Designing a minibinder against bacterial 6-carboxy-5,6,7,8-tetrahydropterin synthase

Target sequence: MSIVLTQRIEWDMGHRLGDGYLSKCRHAHGHRYVAELSFVAPTLDEFGMVLDFGEIKRLAKGWIDEHIDHAFLVYEKDLPLLNFLRSENNRHFVVNFNTTVENITSWLGPQLQTVIDADKMAKSRRVQLTRVRVYETPNGWAEWVAT

Starting binder sequence: GPTREFLKKLSKEELQAYFDAVLFYVSFQEKYGDRMAKMSDEELLDAFREFVVENASEKDFLEFKDFFKRLIKAFKKRAAQ

The predicted pose of the binder on its target:
């Protein structure tokens, strides 16, 4: 097989676990999230690259910066938090799952794959996002692998 | 609430405190929600201080006391509607 190119990106996001997980006890906190994104292509380009790091940042980090960086990630069924964030106009992104690192990673992988697959340059080169690993802390991560 | 541009200017510590303060306030509101409209600002601040100290630290409260006061004031305005 070929070379796998990996880019590290990071963002800040606040969250808590919502209803359905320890309904009497909620674990609330903010994190510096780190993602490792892995890419392959059938061939290297004329400059010997899978994809330029600047393009990876524009596409993947660009989406994260626009939608979830410096934001609350909020489970749609966590109505107390969601209602407060909406009424007080706090930056947030609504999801349909409890915000465990497993669920975040399972969602973020396909989301970023969609962003990459929609880009003309990456598409013409048949660049594929094959893996997204998300660290909630330095010692704990989850990993999505493309099928 | 604060703008994206404002949040991006915060230090890492300040941003973490912002997230923590909002989440603690919502948890506080869940615990005391039906009583908050009837409490004075001082009673709310004392109750919120106790709640934060029990779940975080006195230092966290002292560093962000004015921010907590603004959150309480915003809640009272909304509850008055």
């Amino acid at each position: 097989m070929s070379i796998v190119l990996t880019q590290r990106i990071e963002w800040d996001m606040g969250h808590r676990l919502g209803d359905g997980y320890l309904s009497k006890c909620r674990h609330a906190h903010g994190h510096r999230y780190v993602a490792e994104l892995s890419f392959v292509a059938p061939t290297l380009d004329e400059f010997g690259m899978v994809l330029d790091f600047g393009e990876i940042k524009r596409l993947a980090k660009g989406w994260i910066d626009e939608h979830i960086d410096h934001a609350f990630l909020v489970y749609e069924k966590d109505l107390p938090l969601l209602n407060f964030l909406r009424s007080e106009n706090n930056r947030h992104f609504v999801v349909n799952f409890n915000t465990t690192v497993e669920n975040i990673t399972s969602w973020l992988g396909p989301q970023l794959q969609t962003v990459i697959d929609a880009d003309k340059m990456a598409k013409s080169r048949r660049v594929q996002l094959t893996r997204v690993r998300v660290y909630e802390t330095p010692n704990g991560w989850a990993e999505w692998v493309a099928t | 609430g604060p703008t994206r541009e404002f949040l991006k200017k915060l230090s890492k510590e300040e941003l973490q405190a912002y997230f923590d303060a909002v989440l603690f306030y919502v948890s506080f509101q869940e615990k005391y929600g039906d009583r908050m409209a009837k409490m004075s600002d001082e009673e709310l601040l004392d109750a919120f201080r106790e709640f934060v100290v029990e779940n975080a630290s006195e230092k966290d409260f002292l560093e962000f006391k004015d921010f907590f006061k603004r959150l309480i004031k915003a809640f009272k305005k909304r509850a008055a509607q």

All structures and outcomes here are computed, not measured, with each change judged by how a predictive model rates the interface.

Q: The starting binder is the first reference, meaning the best design so far. Its Tyr25, on helix 2, rests against target Phe84. What does Y25S do?

A: The design scores far below the reference, and the model finds no reliable placement for it. Serine is probably too small to cover the phenylalanine as the tyrosine ring does.

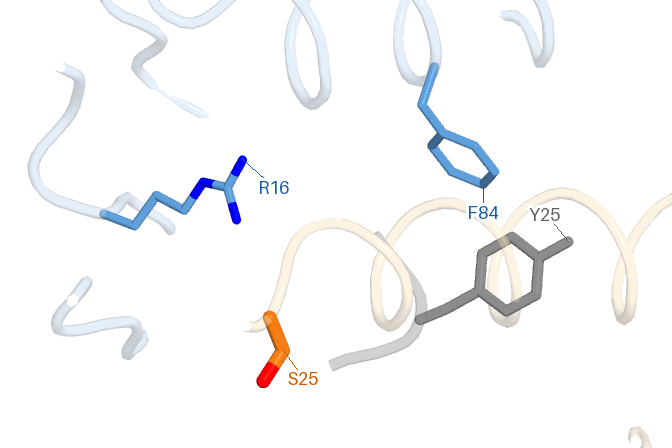
Y25S laid onto the starting pose near target Arg16 and Phe84, with the old side chain gray, the new one orange and target residues blue. In every panel, a dashed line is a polar contact in that particular model; some don't hold up in repeat predictions, and the text doesn't count them.

Q: Binder Arg4, on helix 1, pairs with target Glu66 and hydrogen-bonds to the backbone of Asp65, but also lies against the target's like-charged Arg91. How does R4Q fare?

A: It scores above the reference and replaces it. Gln4 gives up the links to Asp65 and Glu66 and hydrogen-bonds to Arg91. Relief from charge repulsion plausibly outweighs the lost salt bridge.

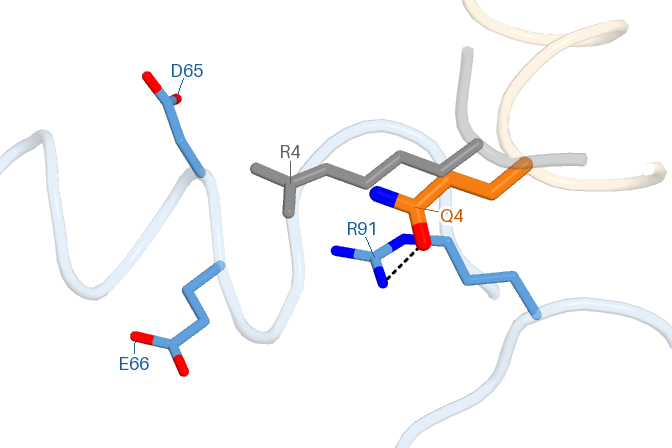
R4Q with target Asp65, Glu66 and Arg91.

Q: Binder Lys12, on helix 2, now sits against another positive residue, target Arg32. What follows from K12R?

A: This design scores above the reference, and the change is kept. Arg12 stays beside Arg32 but forms a salt bridge with target Asp12. That may help, though contacts also shift at both ends of the binder, leaving the cause uncertain.

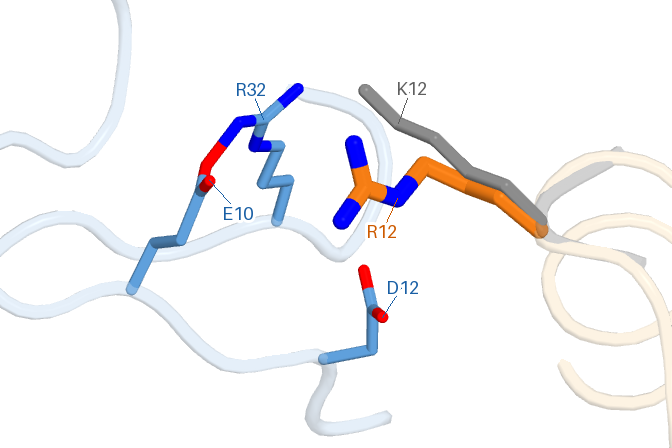
K12R with target Glu10, Asp12 and Arg32.

Q: Binder Lys8 touches target His70, Arg12 meets Asp12 and Arg32, Phe24 touches Leu22, and Tyr25 covers Phe84. What about K8F/R12Q/F24L/Y25E?

A: Together they score far below the reference. Phe8 touches target Asp69 and His70, Gln12 loses the salt bridge, and Leu24 and Glu25 keep their predecessors' partners. A carboxylate against Phe84 is a reasonable suspect, but the four effects cannot be separated.

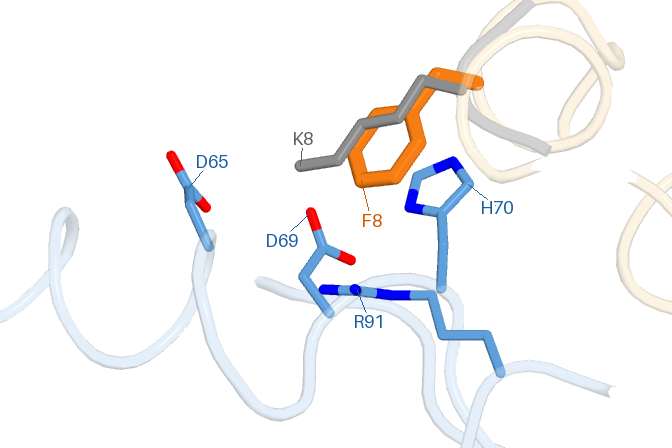
K8F with target Asp65, Asp69, His70 and Arg91.

Q: What happens with R12P alone, at the binder arginine that pairs with target Asp12 and leans on Arg32?

A: It scores about level with the reference, which stays. Pro12 makes no lasting contact with the target, so the salt bridge appears dispensable. Losing the repulsion from Arg32 may compensate, and proline is often tolerated near the start of a helix, as here.

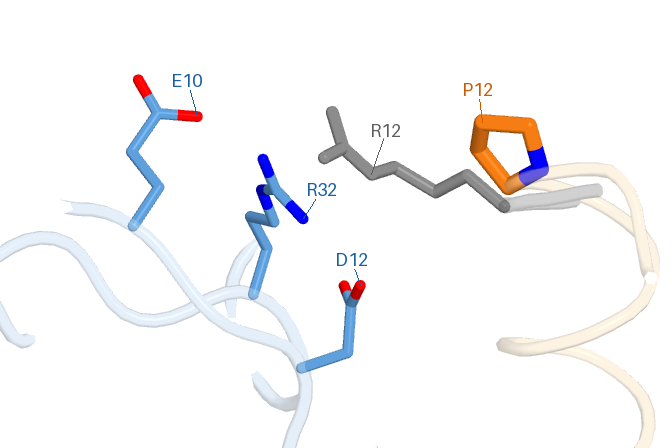
R12P with target Glu10, Asp12 and Arg32.

Q: Further along helix 2, binder Glu30 forms a salt bridge with target Arg16 and touches Pro80. Where does E30Y land?

A: Below the reference. Tyr30 keeps the Pro80 contact but loses Arg16, which suggests that this spot needs a polar partner for the arginine more than added ring surface.

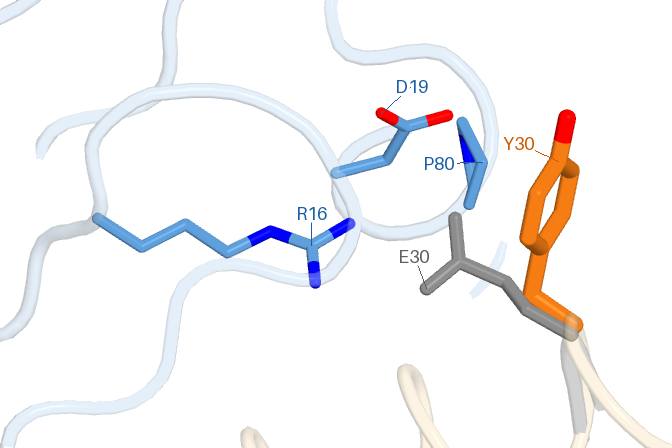
E30Y with target Arg16, Asp19 and Pro80.

Q: On binder helix 2, Gln16 hydrogen-bonds to target Asp12 and the His31 backbone, and Glu30 pairs with Arg16. On helix 5, Leu71 touches target Phe84 and Ala74 just grazes Glu88. How does Q16H/E30Q/L71I/A74R compare?

A: It scores above the reference, and all four changes carry forward. His16 keeps the hydrogen bond to Asp12 and lies against His31 and Arg32, while Gln30 holds Arg16 through a hydrogen bond. Ile71 touches both Phe84 and Glu88, and Arg74 adds a salt bridge to Glu88. Closer packing and the new charge pair could each help, but no single change can take the credit.

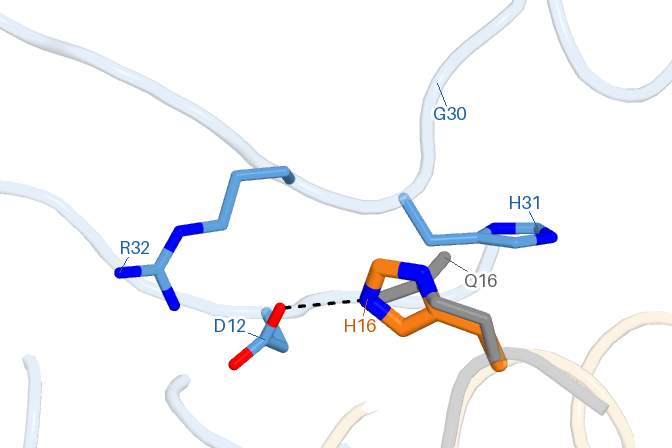
Q16H with target Asp12, Gly30, His31 and Arg32.

Q: In this reference, binder Lys8 lies against target Arg91, another positive side chain. What is the effect of K8R?

A: The design scores about the same and is not adopted. Arg8 adds a hydrogen bond to the backbone of target Asp65, but the like charges remain neighbors, which may limit any benefit.

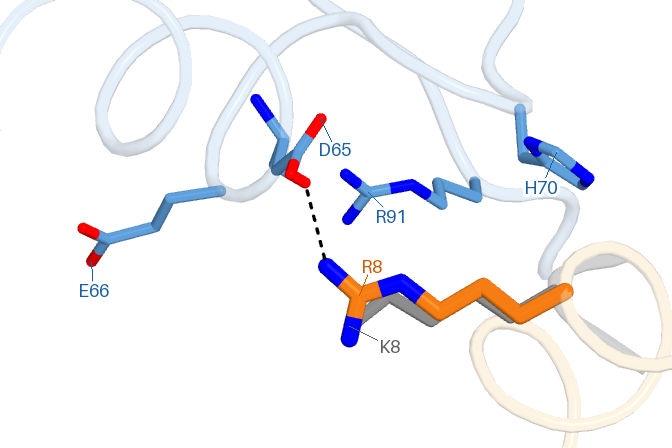
K8R with target Asp65, Glu66, His70 and Arg91.

Q: Binder Val26, on helix 2, nestles among target Pro80, Leu81 and Phe84. How does the model respond to V26Y?

A: The design scores far below the reference. Tyr26 touches the same three residues and Arg16 too, but the binder shifts on the target. The site probably fits a compact side chain and cannot take a ring without moving the helix.

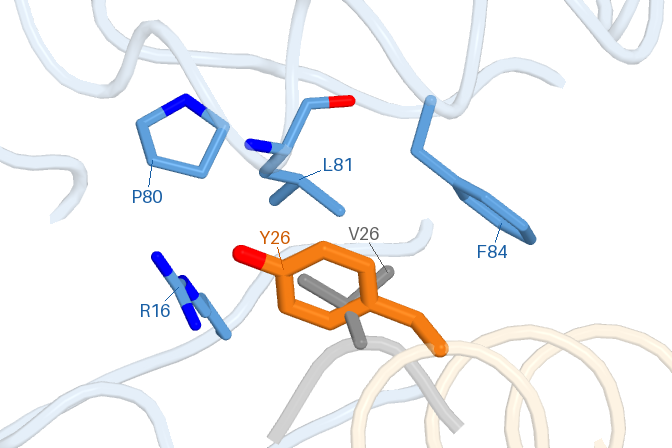
V26Y with target Arg16, Pro80, Leu81 and Phe84.

Q: Binder Asn55, on helix 4, touches target Leu22. What comes of N55Q?

A: It scores on a par with the reference, which is retained. The longer amide only brushes Leu22, so this contact seems to contribute little.

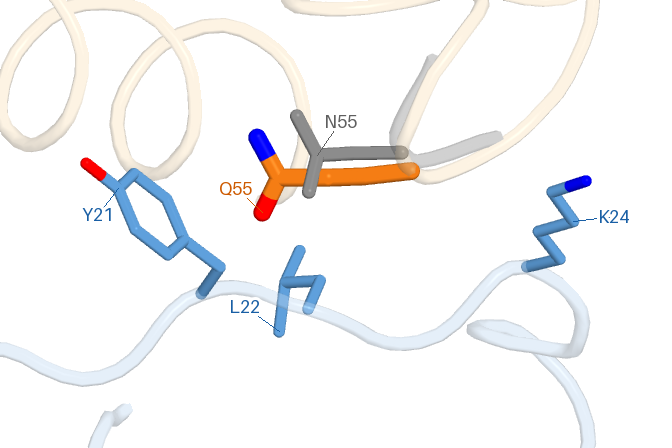
N55Q with target Tyr21, Leu22 and Lys24.

Q: Binder Asp20, on helix 2, forms a salt bridge with target Arg26 and a hydrogen bond with His31. What does D20F do?

A: This one scores below the reference. Phe20 lies against target Cys25, Arg26 and His27 but can make neither polar bond. The added nonpolar contact apparently does not repay their loss.

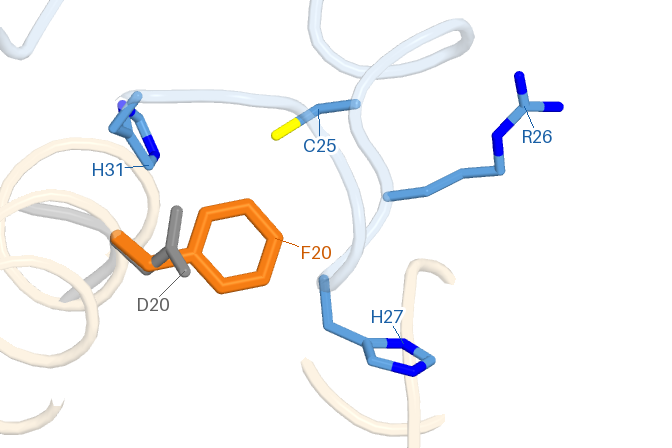
D20F with target Cys25, Arg26, His27 and His31.

Q: And D20E, at the same binder aspartate between target Arg26 and His31?

A: The design scores roughly even with the reference and is set aside. Glu20 loses the salt bridge to Arg26 but keeps the hydrogen bond to His31. Taken with the phenylalanine result, this suggests that the bond to His31 matters more.

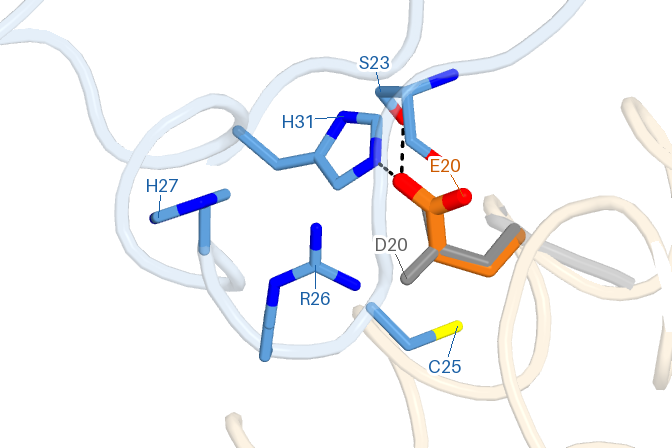
D20E with target Ser23, Cys25, Arg26, His27 and His31.

Q: Binder Glu63, on helix 5, also pairs with target Arg26. How does E63W fare?

A: There is no clear difference, and the reference stands. Trp63 finds no consistent partner on the target. The salt bridge seems expendable, perhaps because the binder has other acidic groups near Arg26.

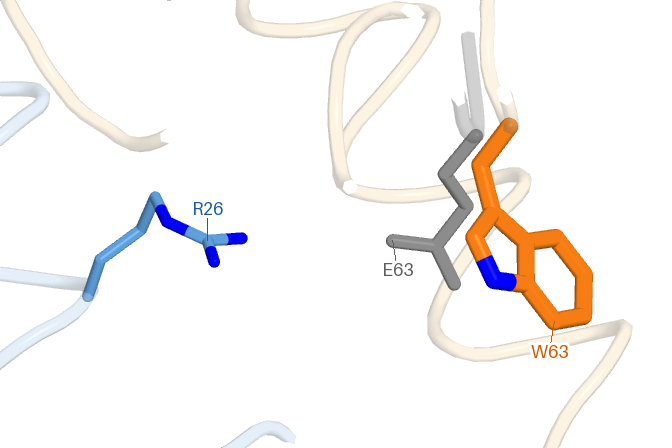
E63W with target Arg26.

Q: Binder Asp20 links to target Arg26 and His31, Tyr25 rests on Phe84, Val26 meets Pro80, Leu81 and Phe84, and Asn55 touches Leu22. What about D20E/Y25H/V26L/N55H?

A: The combination scores far below the reference. His25 and Leu26 keep the same neighbors, His55 loses touch with the target, and Glu20 now meets target His29 instead of His31. Since D20E alone is neutral, suspicion falls on the other changes or their interplay, particularly a more polar ring and a larger side chain beside Phe84.

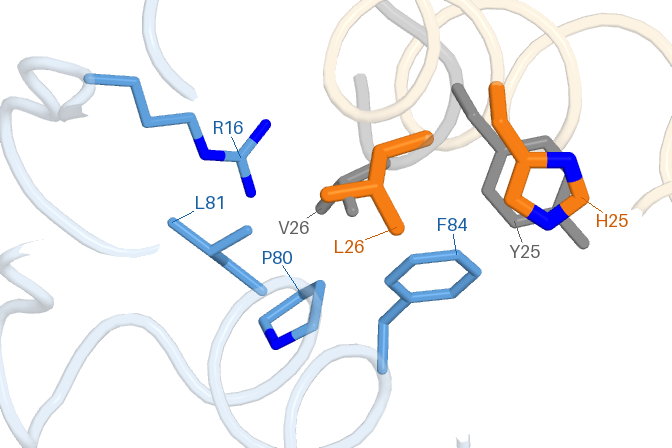
V26L and Y25H with target Arg16, Pro80, Leu81 and Phe84.

Q: Binder Leu15, on helix 2, lies against target Asp12 and His70. What follows from L15I?

A: It scores about level, so leucine stays. Ile15 touches the same two residues, with some rearrangement of nearby contacts. Either shape of this medium-sized nonpolar side chain seems to fit.

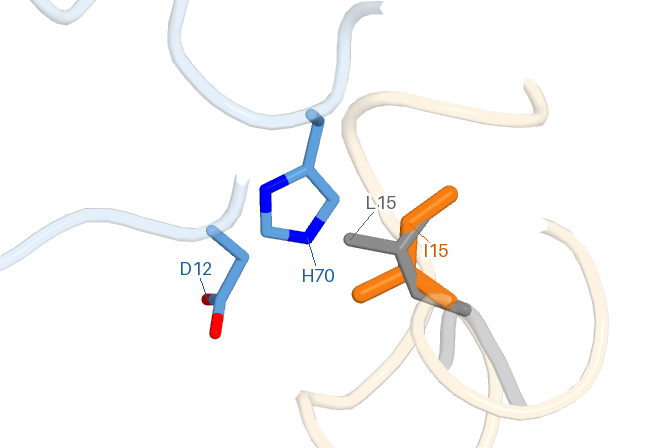
L15I with target Asp12 and His70.

Q: Binder Gln30 meets target Arg16 and Pro80, Phe51 and Asn55 on helix 4 touch Leu22, and Phe67 on helix 5 touches Phe84. How does Q30E/F51N/N55D/F67I compare?

A: It scores far below the reference. Glu30 restores the salt bridge to Arg16 and Asn51 still touches Leu22, but Asp55 and Ile67 have no steady target contact. Earlier references carried Glu30, so losing two phenylalanines is the likelier cause, though neither is tested alone. They may also support the binder's own fold.

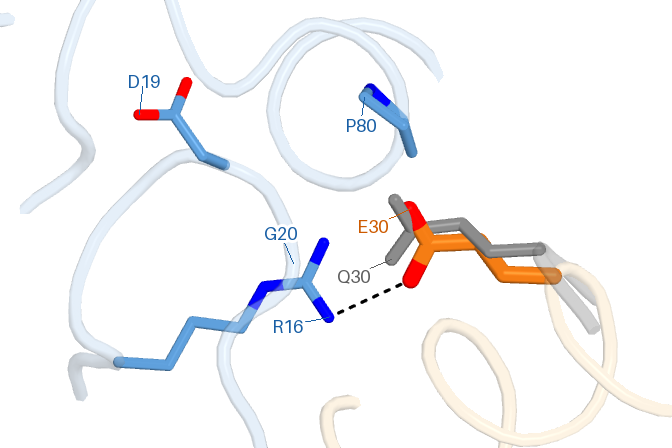
Q30E with target Arg16, Asp19, Gly20 and Pro80.

Q: On binder helix 2, Val22 touches target Phe72 and Phe84, Leu23 touches Arg16 and Leu81, Tyr25 covers Phe84, and Val26 meets Pro80, Leu81 and Phe84. What does V22I/L23D/Y25E/V26W do?

A: The design scores far below the reference, and the model cannot place it with confidence. Two acids and a bulky tryptophan on a closely fitted nonpolar face probably disrupt the packing, but their individual shares are unknown.

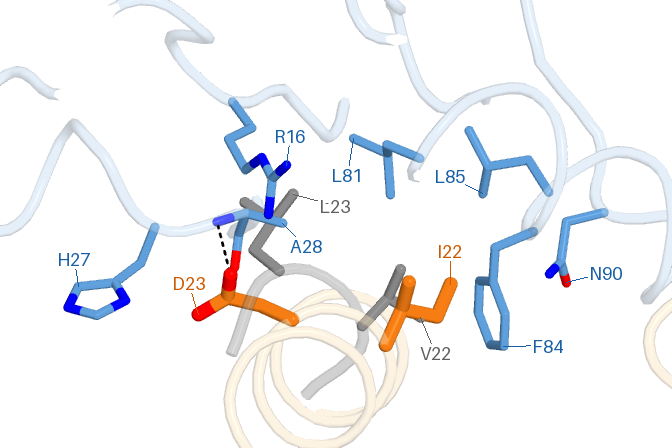
L23D and V22I with target Arg16, His27, Ala28, Leu81, Phe84, Leu85 and Asn90.

The best design overall carries R4Q/K12R/Q16H/E30Q/L71I/A74R. It scores far above the starting binder, and its interface is predicted with confidence.

Final binder sequence: GPTQEFLKKLSREELHAYFDAVLFYVSFQQKYGDRMAKMSDEELLDAFREFVVENASEKDFLEFKDFFKRIIKRFKKRAAQ

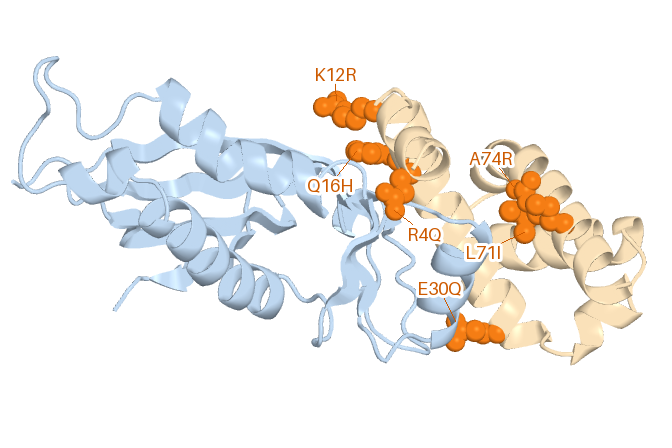
The final complex, with the target pale blue, the binder pale orange and the side chains that differ from the start as orange spheres.

The predictions favor a binder whose helix 2 lays a well-fitted nonpolar face over target Phe72, Pro80, Leu81 and Phe84. The clearest preferences are for a large aromatic residue at binder position 25 and a compact one at 26, as with tyrosine and valine. Binder Tyr18, Phe19, Val22 and Leu23 extend this face, with Phe67 and Ile71 also meeting Phe84 and Phe51 meeting Leu22, although none is tested singly. Leucine and isoleucine both suit binder position 15.

Around that core, the model favors polar partners: an acid at binder position 20 that reaches target His31, and glutamine or glutamate at 30 for target Arg16. Neutral glutamine is preferred to arginine at binder position 4, near target Arg91. Binder His16 by target Asp12 and Arg74 by target Glu88 belong to a favorable set of changes, while binder positions 8, 12, 55 and 63 tolerate some substitution.

For predicted binding, the things to avoid are shrinking binder position 25, crowding 26, and replacing the polar groups at 20 and 30 with aromatic rings. Designs that put acids on the nonpolar face or remove both Phe51 and Phe67 also fare poorly, though those changes are seen only in combination with others.